# A nanobody against a CheY-like protein from Rufibacter

An isoleucine in a proline-rich loop marks this site on a CheY-like chemotaxis protein from Rufibacter, and both CDR2 and CDR3 of the starting nanobody rest against it. All structures and binding effects here are computed estimates that only experiments could confirm.

Target sequence: MRKLESILLVDDDPTSLFIAKNIVKRHQVAERIFAAHSGVEAIQLLRSACGKGQDSIICPTLVMVDVRMPDMDGFQFVEAMRALTAPIVPVVAMLSSHDYDRDKKKAKHLGIEAFLQKPLTGESFREFLLSAGLTSGIK

Starting nanobody: EVQLVESGGGLVQPGGSLRLSCAASGGTFRIYTMGWFRQAPGKEREFVAAIDRRSGAAAYADSVKGRFTISADNSKNTAYLQMNSLKPEDTAVYYCAKLLGRLPADWGQGTLVTVSS

Computed backbone of the complex, before any changes:
């Protein structure tokens, strides 16, 4: 299976973050898994990892981010992340507890690669990996 | 399943130009990032250029900056690599790839570019 350099998980709910981290870890798709509890914390990690001259943390290939977070929501986070990491930006999967049309339309407009419902499951994560072409070795 | 087909390779003299095309078909076509890589004889495949089709933002290897331009025509599901001021060192098989961030995921078959007198 092809491994990503790193995956960043962003969710202000500790239970959701723990569940997602375990599912991602079980699928062995990345060398490193990082977690942030807010959009602001996630941006600071990305500035370190994807900024000029930093080698201590590898810039994430994939970011999985909750749509609803206090202060900086998932969409605001994606816009800030893409400005920081351009021109080659991470793949984004958004996670949502709700099935709101306005959120799905906004995600489509921003060219967000995947929109998944919470809770993340082994099945929904595997389906995402298939659609993204990350499936070598997954059964 | 995404298929990528490169075309436009050939023999060209130093200082000349070629335009490579990469047509994408099949599968989910929401490929937002596409890239070009090249492999010279006896060397490992190296990054050449990438484009994010959402914004038009592009990245280039230092060895090709100012000479190569990557672009995309989203209506044709095709990426292009315009190669100007070609040098013998540009001789390689050129591969198109779907990119997931910086990770090449799906590859085309390659198209040979030879720059020689």

Numbering is sequential along each chain rather than by an antibody scheme. The isoleucine is target I88. Mutations are always in the nanobody, and each design is compared with the parent, the best design up to that point.

## CDR3 and the neighboring CDRs

The first design combines L100H and G101Y in CDR3. In the parent, L100 lies against target V91 and L134, while G101 only grazes target T61, I88, V89 and V91. Modelled with the target, the variant looks like a much weaker binder. H100 keeps V91 but loses L134. Y101 meets target C59, I88, V89 and P90, with a backbone hydrogen bond to V89. The nanobody shifts, gaining contacts around target P87 and I88 but losing some with R2, E113 and A132, perhaps to make room for the rings.

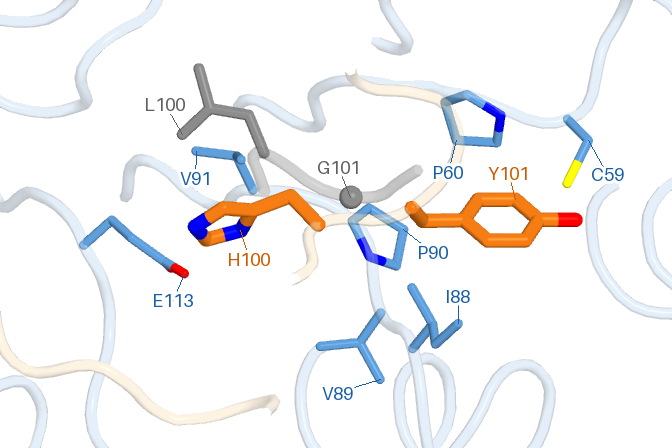
G101Y and L100H near target I88, V89, P90 and V91, with old side chains in gray, new ones in orange and target residues in blue. Dashes in these pictures mark polar contacts in a single prediction; the text counts only contacts that most of the models share.

The next design pairs A57Y in CDR2, where alanine touches target P87, with L100V, which shortens the leucine facing target V91 and L134. Relative to the parent, it is predicted to bind far worse. The model finds no reliable placement, so neither mutation can be singled out.

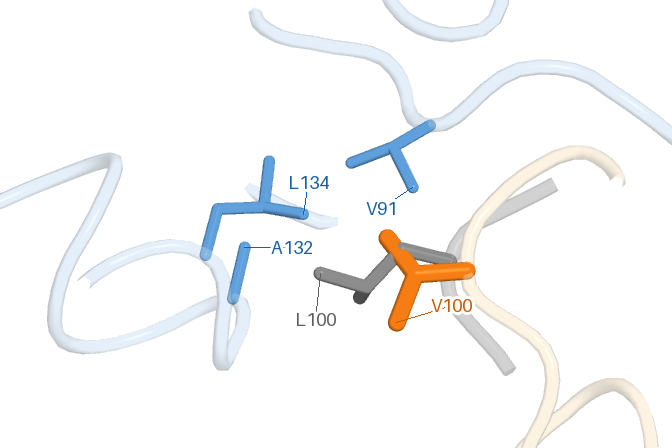
L100V with target V91, A132 and L134.

Y32R replaces a CDR1 ring lying on target G111 and E113, and L103D replaces a CDR3 leucine against target R2 and L4. Their predicted effect is to weaken binding sharply. The docking is uncertain. Although each new charge has an opposite charge nearby, the loss of nonpolar packing may matter more.

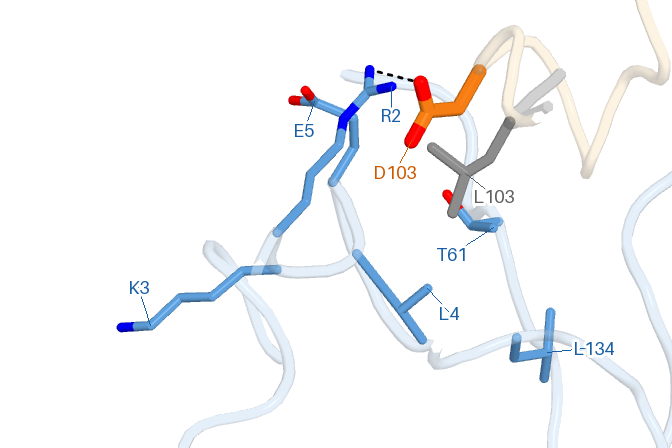
L103D with target R2, L4, E5 and T61.

R30E reverses a CDR1 charge close to the likewise positive target K108, and G101D puts an acid at the glycine skimming target I88 and V89. Predicted affinity falls steeply, and no dependable complex emerges. Any relief of repulsion at K108 may be outweighed by confining a carboxylate among largely nonpolar residues.

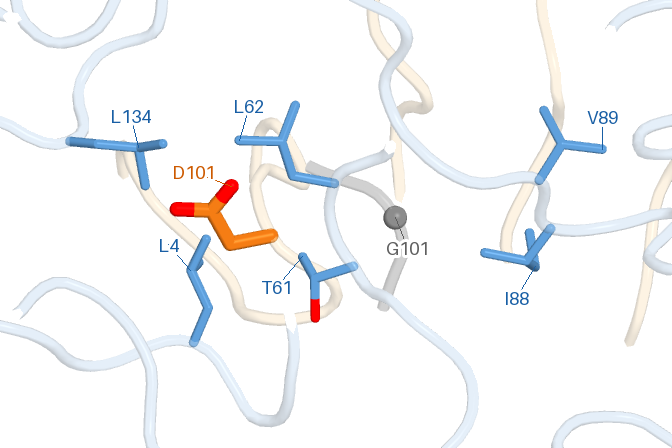
G101D, laid onto the parent's pose, with target T61, L62, I88 and V89.

K98G removes a CDR3 lysine that hydrogen-bonds to the backbone of target A132. The modelled variant appears to be a weaker binder. G98 makes no lasting contact, though nanobody D52 now meets target P87. The missing bond or a looser CDR3 could account for the drop in this parent.

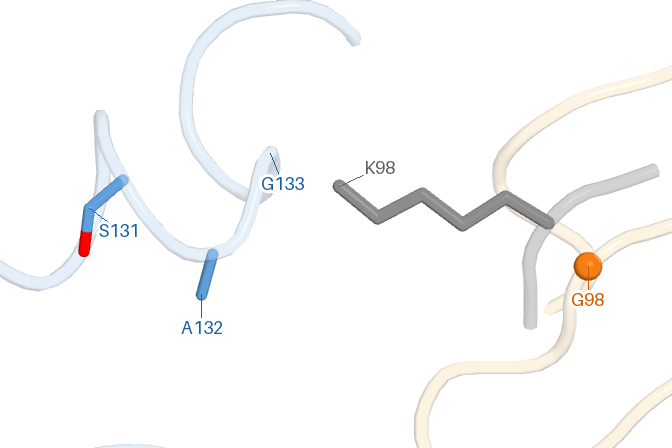
K98G with target S131, A132 and G133.

G101A adds a methyl at the lightly engaged glycine, and L103E replaces the leucine on target R2 and L4. This design is expected to bind worse than the parent. A101 reaches target T61. E103 touches target L4 and T61 but sits near E5, and nanobody A50 loses target I88. Repulsion between the glutamates is a plausible cause.

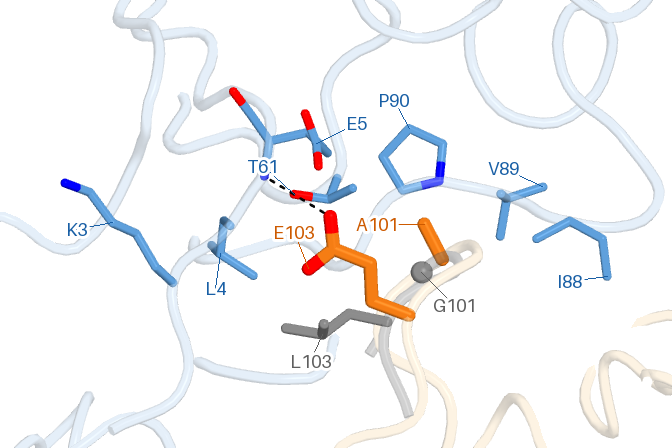
L103E and G101A with target L4, E5, T61 and V89.

## CDR2 and the target loop at P87

A57D changes the alanine on target P87, and A105V enlarges a CDR3 residue that scarcely reaches target R2. Together they strengthen predicted binding, and this design becomes the parent. D57 stays on P87, while V105 brushes target A132, G133 and L134. Nanobody F29 gains target F128, and L100 gains A132. A closer fit to the target's C-terminal end may be responsible, but neither mutation is tested alone.

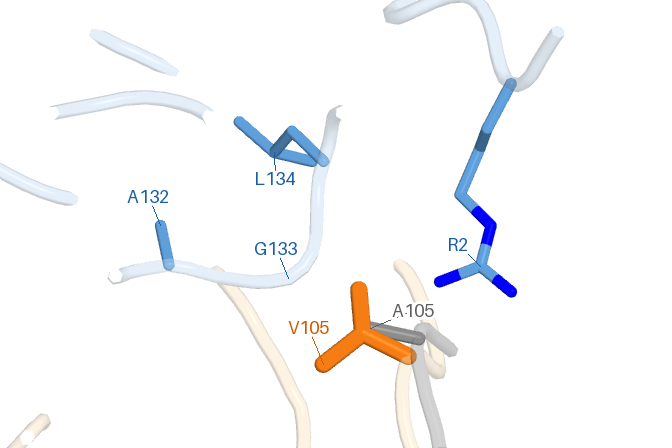
A105V with target R2, A132, G133 and L134.

A50K and D52S alter CDR2, where A50 rests on target I88 and D52 lightly meets target P87, I88 and V89. Computed affinity drops a long way, and the model cannot place the nanobody with confidence. A long, charged lysine may not fit where a methyl meets I88, though D52S could also contribute.

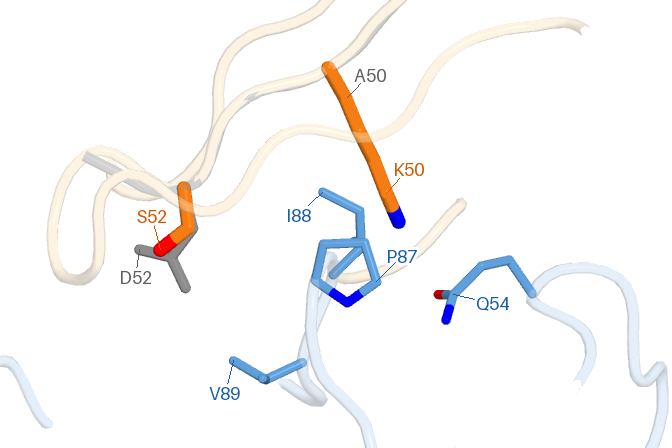
A50K and D52S, laid onto the parent's pose, with target P87, I88 and V89.

D57Y puts a large ring in place of the aspartate on target P87. In the modelled complex, it seems a far weaker binder. Y57 touches both target A86 and P87, but nanobody F29 loses target F128. The local contacts do not explain so large a loss; the ring may disturb how the whole nanobody sits.

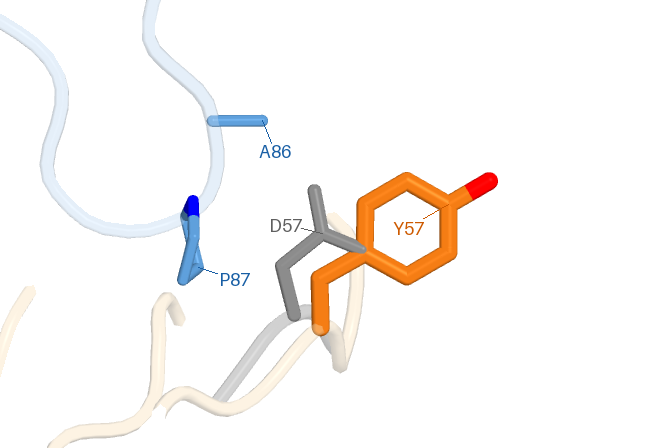
D57Y with target A86 and P87.

## CDR3 beside target V89

G101S gives a small polar side chain to the glycine grazing target I88, V89 and V91. The variant is predicted to bind better than the parent and is carried forward. S101 fits against target T61 and P90 and hydrogen-bonds to the V89 backbone. Serine seems small enough for the gap while offering a partner to the loop's main chain.

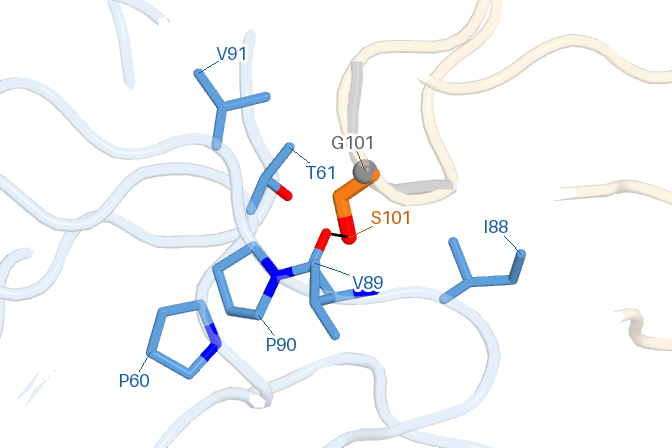
G101S with target T61, V89 and P90.

D57S shortens the residue on target P87, while S101G removes the serine bonded to target V89. The expected result is weaker binding. S57 keeps P87, but G101 makes only faint contact, and nanobody K98 loses its bond to target A132. Undoing the serine's benefit is the likeliest explanation, leaving the effect of D57S unclear.

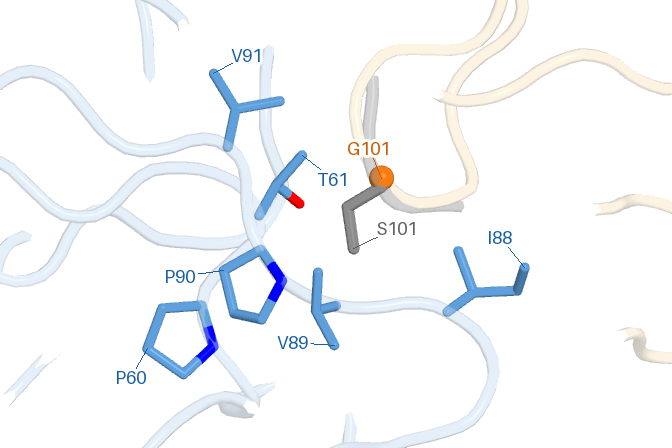
S101G with target T61, I88, V89 and P90.

S101T adds a methyl to the serine lying against target T61 and P90. Predicted affinity falls heavily, with no trustworthy pose. Threonine retains a hydroxyl, so the likely problem is its branch next to the backbone, in a space too tight for it.

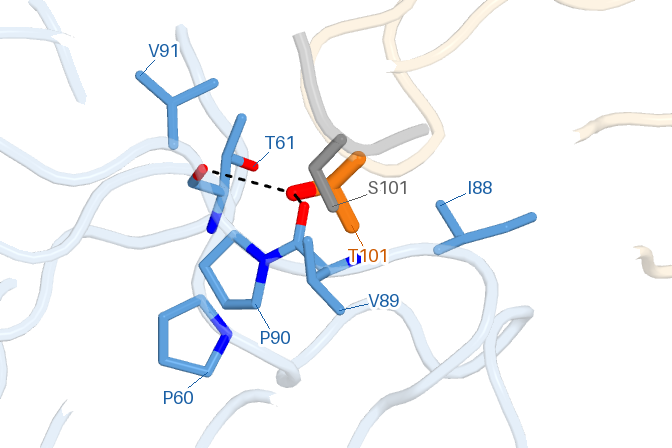
S101T with target T61, V89 and P90.

L100G and S101G strip the leucine from target V91, A132 and L134 and the serine from target T61, V89 and P90. As modelled, the variant is apparently a much weaker binder. Both glycines barely reach the target. Nanobody A59 picks up target P87, but F29 loses target E113 and F128. Adjacent glycines probably leave the site unfilled and CDR3 more flexible.

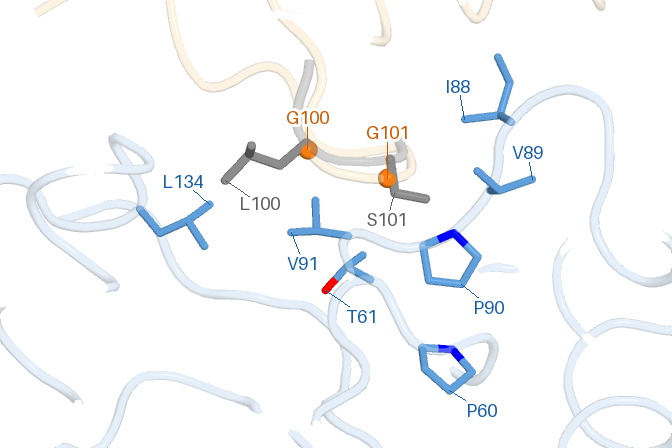
S101G and L100G with target T61, V89, V91 and L134.

## CDR3 and the target's C-terminal end

A58G trims a CDR2 alanine at the fringe of target P87, and K98G again removes the lysine bonded to target A132. This design is expected to bind about as well as the parent, which stays in place. G58 still skims P87, and G98 has no stable contact. Unlike before, losing the lysine carries no net cost, so its value may depend on the other mutations present.

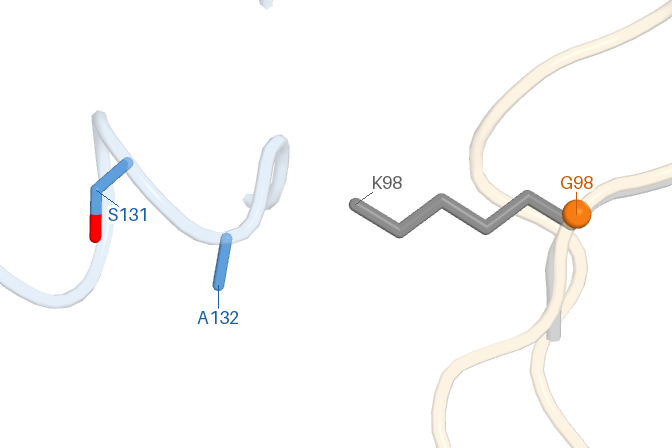
K98G with target S131 and A132.

D57L replaces the aspartate on target P87, and L100F replaces the leucine on target V91, A132 and L134. The pair is predicted to strengthen binding and is kept. L57 remains on P87. F100 retains the leucine's partners and also reaches target L4, L62 and F128. The backbone of nanobody P104 gains a hydrogen bond to target R2, while K98 loses its bond to A132. The ring appears to fill a hydrophobic pocket more fully, though leucine on the nonpolar proline may share the credit.

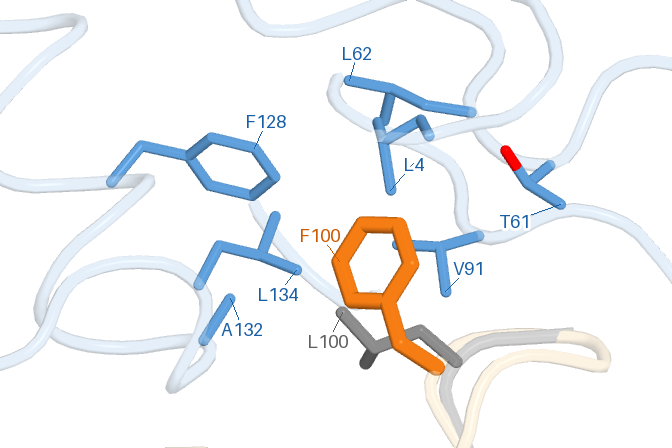
L100F with target L4, L62, V91, F128, A132 and L134.

## The whole interface

That design is the best overall. It carries A57L, L100F, G101S and A105V relative to the start and is predicted to bind far better, with a confidently modelled interface.

Final nanobody: EVQLVESGGGLVQPGGSLRLSCAASGGTFRIYTMGWFRQAPGKEREFVAAIDRRSGLAAYADSVKGRFTISADNSKNTAYLQMNSLKPEDTAVYYCAKLFSRLPVDWGQGTLVTVSS

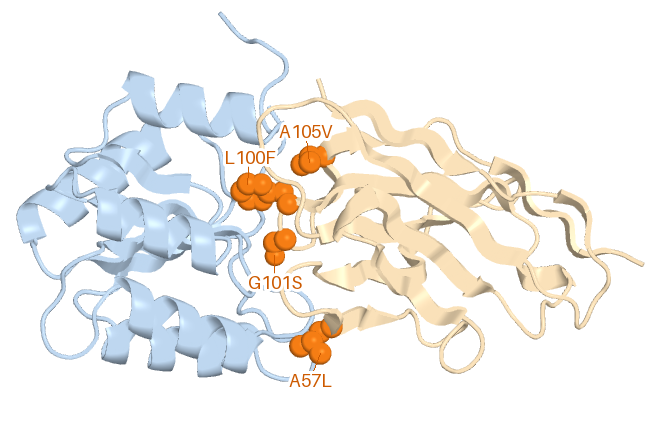
The final complex, with the target in pale blue, the nanobody in pale orange and side chains that differ from the start as orange spheres.

## What this target wants

The predictions favor a large hydrophobic side chain at nanobody position 100, with phenylalanine filling the pocket formed by target L4, L62, V91, F128, A132 and L134. Beside it, position 101 suits serine, small enough to fit by target T61 and P90 and bond to the V89 backbone. In CDR2, the best model keeps alanine at 50 against target I88 and leucine at 57 against target P87. Valine at 105 accompanies a predicted gain, and K98 appears dispensable in later designs.

Around this core, nanobody F29 and Y32 lay aromatic rings on the target near F128 and E113. Nanobody R54 and R102 form salt bridges with target E113 and E5, respectively.

The predictions argue most directly against threonine at 101 and tyrosine at 57. Less certainly, because these changes come in pairs, they disfavor smaller or polar residues at 100, bulk or charge at 101, acids at 103, arginine at 32 and lysine at 50.